Minibinder against a NIPSNAP domain-containing protein from Prolixibacteraceae

Target sequence, possibly a single domain of the protein: MKELIGNTFNAALSKNNNMECYIELWKEKEIWKKLPKNEKESYLNQIGPHMAELLGKDVEIVGWGTNKPSTVNRAEFDFFAVWKFPDCETMEEFETAIATAGWYNYFSQINVSGELVSPEDVIRKMIY

Starting binder, 63 residues: MVSEKLKEFLEKLKNGEAPKSQAKFLLAFVRVFAEYNPDIPEYKEIEKKAEEFLAEKEKEEAQ

Predicted complex (target, then binder):
Amino acid sequence: MKELIGNTFNAALSKNNNMECYIELWKEKEIWKKLPKNEKESYLNQIGPHMAELLGKDVEIVGWGTNKPSTVNRAEFDFFAVWKFPDCETMEEFETAIATAGWYNYFSQINVSGELVSPEDVIRKMIY
Amino acid sequence: MVSEKLKEFLEKLKNGEAPKSQAKFLLAFVRVFAEYNPDIPEYKEIEKKAEEFLAEKEKEEAQ
Repeated sequence: MKELIGNTFNAALSKNNNMECYIELWKEKEIWKKLPKNEKESYLNQIGPHMAELLGKDVEIVGWGTNKPSTVNRAEFDFFAVWKFPDCETMEEFETAIATAGWYNYFSQINVSGELVSPEDVIRKMIY
Repeated sequence: MVSEKLKEFLEKLKNGEAPKSQAKFLLAFVRVFAEYNPDIPEYKEIEKKAEEFLAEKEKEEAQ
């Protein structure tokens, strides 16, 4: 009777890898810098709760930070936030709401987004 | 002045009905608002409730 040695269930290697990563990098425009503090706070008091309504149970805030001035090949932005969204639809709703709320009137921003994949998947694309 | 949406959020926190991510996001704003507006006690109330809510959620996820 031959024993099956070395067979494995490859199905266990397939797991939840459909999170969408979203990275915001922003800096203040002069129009924002010139606002009185109470008007800055008023705007943030409006946009914060408005955006929060879009944050369902599976949205993850990875973190926020200040972009270090001494970073090699530094992006020309001062703040960053890193998010994980459960799907593209949720991410696109968030993107639309930020634009509609007038965020880009006050802040210069670039975004990075894409599905989180294995490092192997990225390396394959770089070679091929 | 505390916005109507933040007052609604306080009620969600009291009822345990807010998503964890929503509470984390709004807590960041409320902490700063409370710091800059110590004469508006509602910001500290919301801050405290959000912190309590998140601590409770962390305990539930650990079980």

The site ran along a helical stretch of the target from E41 to E53, continued into the loop from L55 to V59, and included the strand residues I61, W64 and W83. The binder faced it with helix 2, while helix 1 lay by target P49 and E53, and helix 3 reached target N45. All structures and effects on binding were computed predictions, not measurements. Each step was made on the incumbent, the best design up to that point.

Step 1. Once K5G and L26V were in the sequence, predicted affinity was lower. In the incumbent, K5 on helix 1 lay against target P49 and formed a salt bridge with target E53, while L26 on helix 2 covered target G48, P49 and A52. Both side chains became shorter, but the variant could not be placed reliably and neither change could be blamed alone. The pair was dropped.

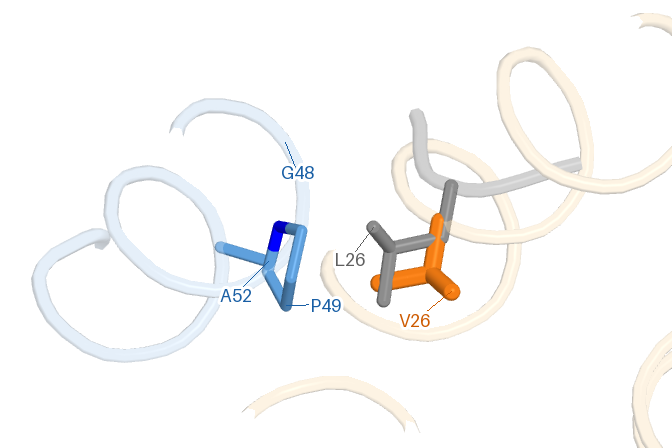
L26V beside target G48, P49 and A52, with the old side chain gray, the new one orange and target residues blue. These views use one predicted model apiece and draw its polar contacts as dashes; the text follows the consensus of the predictions, so the two can differ.

Step 2. The variant with F29I and Y43S was predicted to be a far weaker binder than the incumbent. Binder F29 on helix 2 had rested on target L44, G48 and W64, and binder Y43 on helix 3 had hydrogen-bonded to target N45. The smaller replacements may have fallen short of these partners, although no dependable complex emerged to show it. Neither was kept.

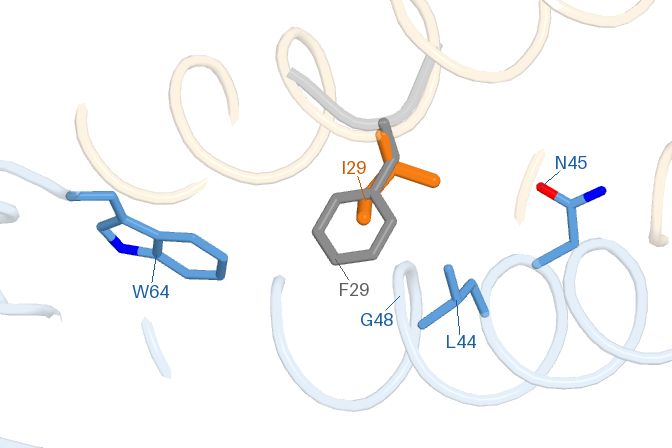
F29I with target L44, N45, G48 and W64.

Step 3. The binder bearing Q22I and F29M was expected to engage the target far less tightly than the incumbent did. On helix 2, isoleucine could not supply the hydrogen bond from Q22 to the backbone of target A52, and methionine replaced the flat F29 ring with a flexible chain. Either loss could have mattered, and the binding mode was uncertain. Both changes were discarded.

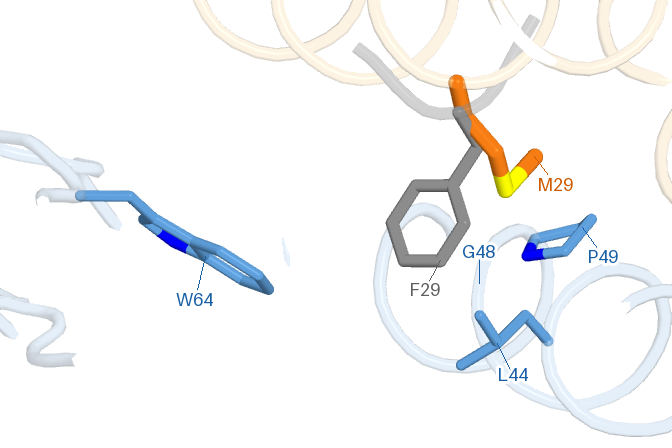
F29M with target L44, G48, P49 and W64.

Step 4. With K24M and F29Y in helix 2, computed affinity was lower. Binder K24 had only grazed target I61, whereas binder F29 sat on a nonpolar patch where an added hydroxyl might be costly to bury. That reading remained tentative, since the changes came together and gave no trustworthy placement. The starting design stayed the incumbent.

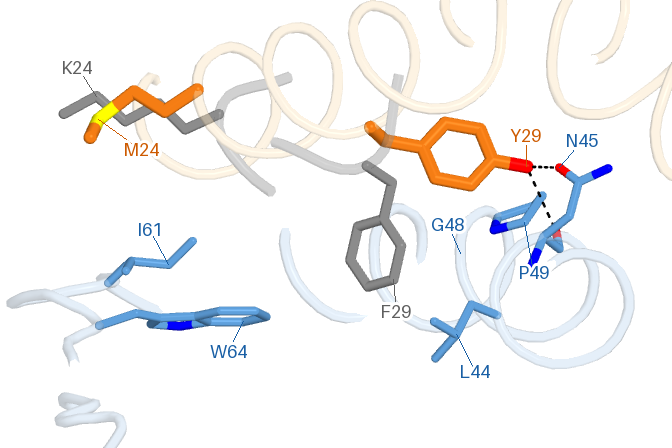
F29Y and K24M with target L44, N45, G48, P49, I61 and W64.

Step 5. The P19L variant was predicted to be a stronger binder than the incumbent. In the loop before helix 2, leucine lay against target G56 just as proline had, so the local contact did not explain the gain. Elsewhere, binder S3 gained backbone-mediated hydrogen bonds with target N45, perhaps because the binder settled a little differently. P19L was carried forward.

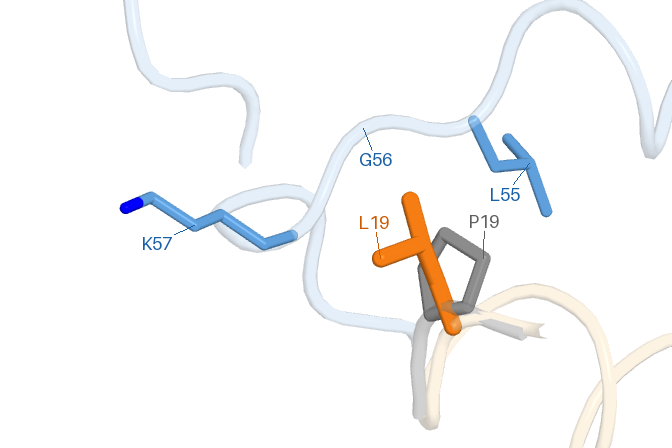
P19L with target L55, G56 and K57.

Step 6. The binder bearing F33Y and Y36D on helix 2 was modelled as engaging the target far less tightly. F33 had contacted target E41, L44 and N45; tyrosine hydrogen-bonded to the backbone of the latter two but packed only against N45. Binder Y36 had lacked a steady partner, and aspartate put a negative charge near target E41, a likely repulsion. Binder S3 also lost its backbone-mediated bonds, and binder L26 lost target G48. The pair was dropped with its effects unseparated.

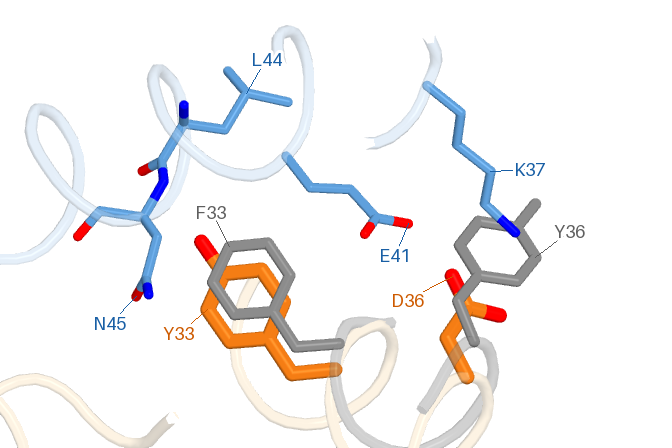
F33Y and Y36D with target K37, E41, L44 and N45.

Step 7. Once L26W was in the sequence, predicted affinity was much lower. Leucine had covered target G48, P49 and A52, whereas tryptophan traded A52 for N45. Binder S3 lost its backbone-mediated bonds to that asparagine, and binder L6 came off target P49, suggesting that the bulky ring pushed the binder's N-terminal end away. A new backbone hydrogen bond between binder Y36 and target K37 did not compensate, and leucine stayed.

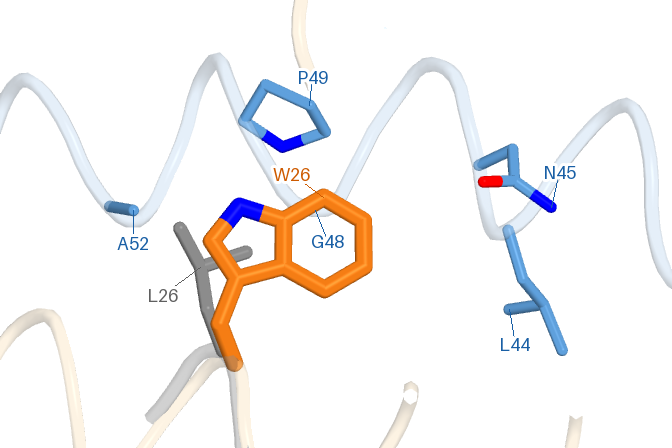
L26W with target L44, N45, G48, P49 and A52.

Step 8. The L6Y variant was computed to be a weaker binder than the incumbent. On helix 1, tyrosine kept leucine's contact with target P49 and added packing and a hydrogen bond to target N45. Binder S3, however, lost its backbone-mediated bonds to the same residue, so the new interaction seemed to displace better ones. The change was not kept.

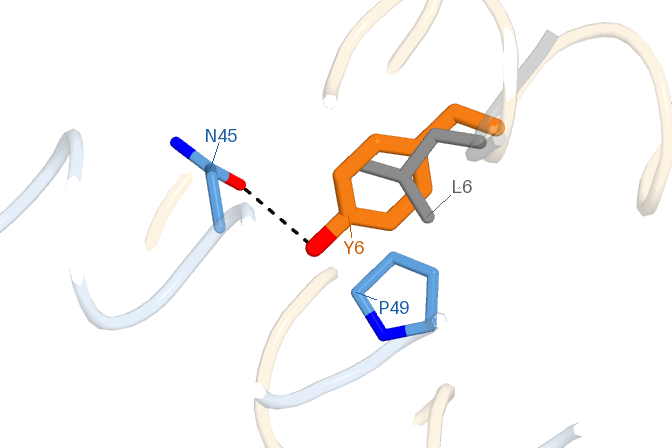
L6Y with target N45 and P49.

Step 9. The binder bearing K5R was expected to engage the target about as tightly as the incumbent did. Arginine preserved both the contact with target P49 and the salt bridge to target E53, and also reached target H50 without evident benefit. Either long, positive side chain appeared to serve, and lysine was retained.

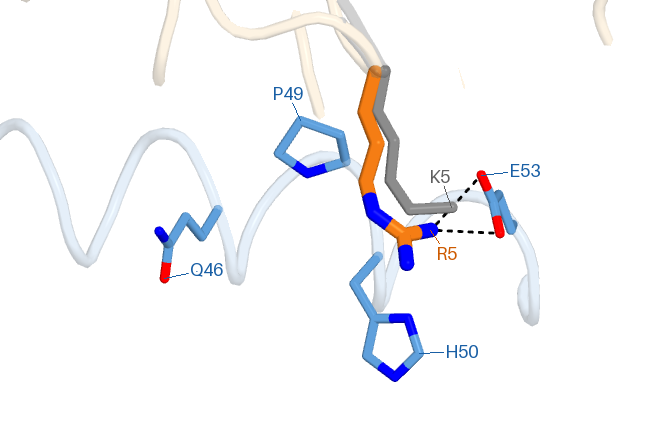
K5R with target Q46, P49, H50 and E53.

Step 10. With F25N in the sequence, predicted affinity fell steeply. From helix 2, F25 had filled a hydrophobic pocket lined by target G48, M51, A52, L55, I61, W64 and W83. Asparagine was probably too small and polar for it, and the variant found no convincing position on the target. The incumbent stood.

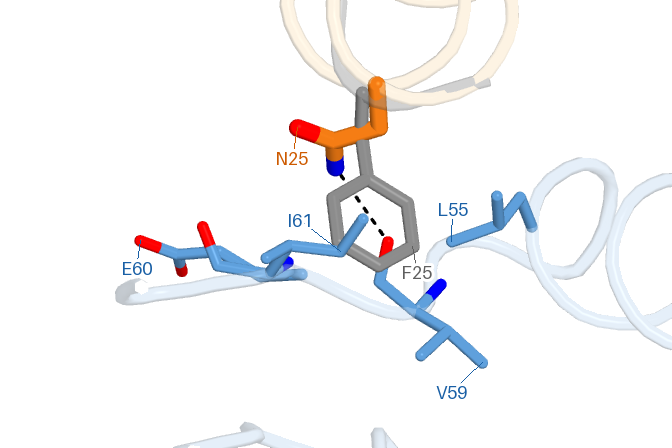
F25N with target L55, V59, E60 and I61, the old binder laid onto the new pose.

Step 11. The L6K variant was predicted to be a far weaker binder than the incumbent. Leucine had offered a nonpolar surface to the ring of target P49. A charge there may have spoiled that contact or the seating of helix 1, but the modelled complex was too uncertain to say. Leucine was kept.

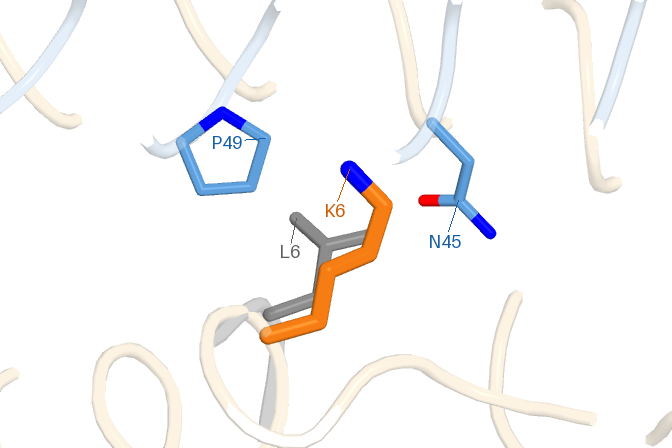
L6K with target N45 and P49.

Step 12. The binder bearing F25M was computed to engage the target less tightly than the incumbent did. Methionine still reached most of the pocket, but both it and binder L26 lost target G48, while binder Y36 picked up target E41. A flexible hydrophobic chain seemed to substitute for the ring better than asparagine had, though only partly. Phenylalanine stayed.

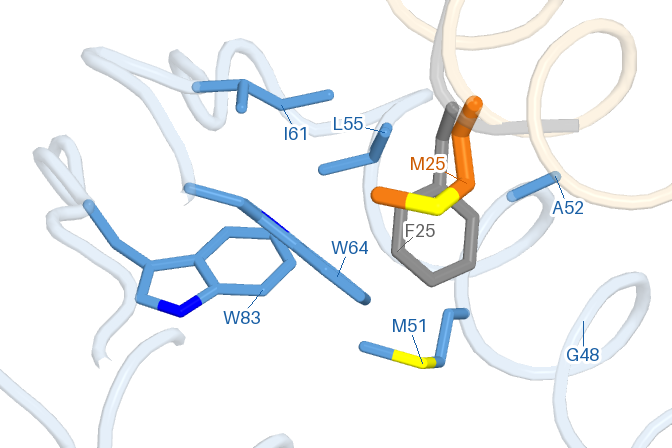
F25M with target G48, M51, A52, L55, I61, W64 and W83.

Step 13. Once S21P was in the sequence, predicted affinity was higher. Serine had hydrogen-bonded to the backbone of target G56; proline instead nestled against target K57 and V59, and binder Q22 gained contact with target L55. Proline is well tolerated at the start of a helix, so it may have steadied helix 2 while giving the target loop a nonpolar partner. S21P joined P19L in the incumbent.

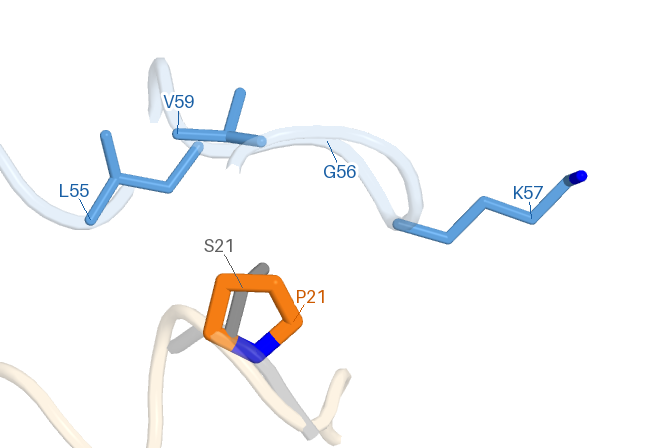
S21P with target L55, G56, K57 and V59.

Step 14. The variant with F25N and F33H was expected to be a far weaker binder than the incumbent. It lost the pocket-filling ring at position 25 and put a more polar ring where F33 had met target L44 and N45. No reliable arrangement was found. Given step 10, F25N could have sufficed for the decline, leaving the effect of F33H unknown. Both were dropped.

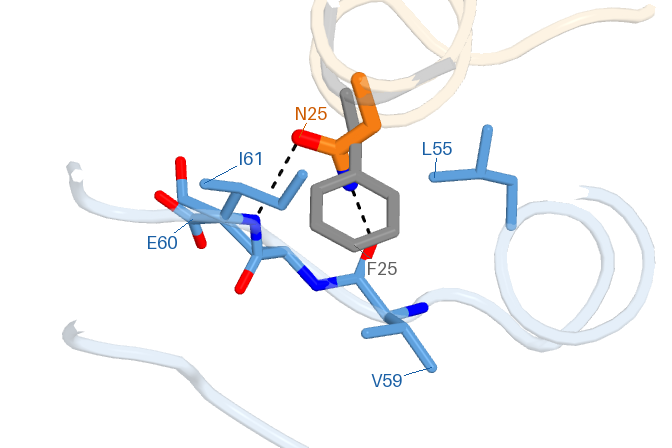
F25N near target L55, V59, E60 and I61, with the old binder superimposed on the new pose.

Step 15. The binder bearing L26V and Y36N was predicted to engage the target more tightly than the incumbent did. Valine only brushed target P49 and A52, where leucine had covered both along with G48. Binder Y36 had leaned on target K37, and asparagine instead hydrogen-bonded to target E41. A neutral donor plausibly suited that carboxylate, but neither change was tested alone. Both were carried forward, which cast some suspicion on K5G in step 1, although the background differed.

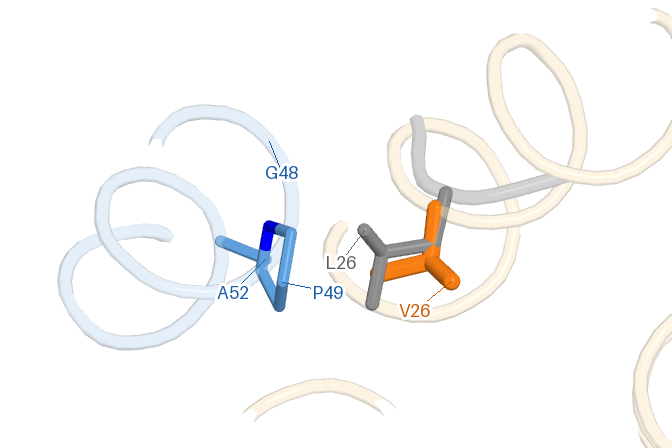
L26V with target G48, P49 and A52.

Step 16. With E47Q and K59A in the sequence, computed affinity was essentially unchanged. Both positions lay on binder helix 3 and made no lasting contact with the target before or after, which probably explained why their charges mattered little. Neither change was adopted.

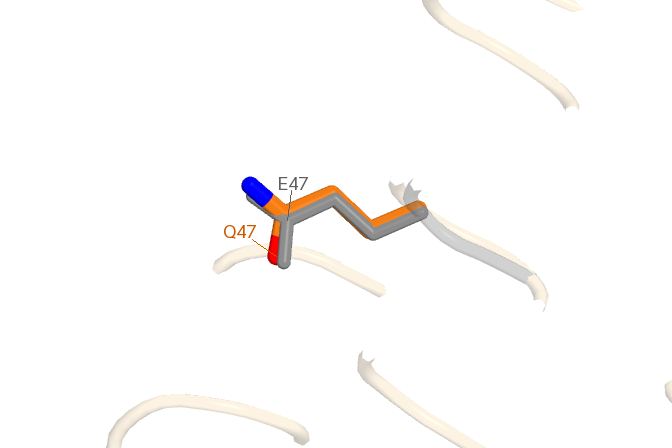
E47Q on the binder, with no target residue close enough to be drawn.

The best design was the one from step 15. It carried P19L, S21P, L26V and Y36N, had a confidently modelled interface, and was predicted to bind far better than the start.

Final sequence: MVSEKLKEFLEKLKNGEALKPQAKFVLAFVRVFAENNPDIPEYKEIEKKAEEFLAEKEKEEAQ

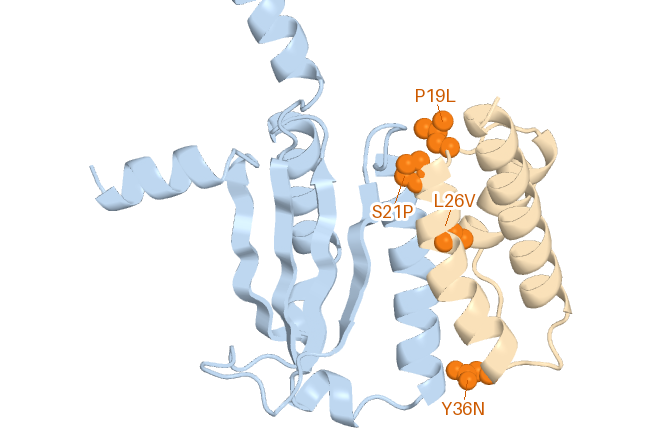
The whole final complex, with the target pale blue, the binder pale orange and the side chains that differ from the start as orange spheres.

For this target, the predictions favored a row of phenylalanines on binder helix 2: F25 in the pocket by target W64 and W83, F29 over target L44 and G48, and F33 by target L44 and N45. The evidence was firmest for F25, since the other two were changed only alongside other positions. Around that core they favored nonpolar L19 and P21 against the target loop, leucine at binder position 6 on target P49, and lysine or arginine at position 5 opposite target E53. The preferred design also hydrogen-bonded to target N45 through S3 and Y43, and to target E41 through N36 and N37. The predictions argued against a polar or flexible replacement for F25, lysine or tyrosine at position 6, and tryptophan at position 26, where leucine or valine fitted. Less certainly, they disfavored an acidic side chain beside target E41 and changes that loosened the hold of binder S3 on target N45.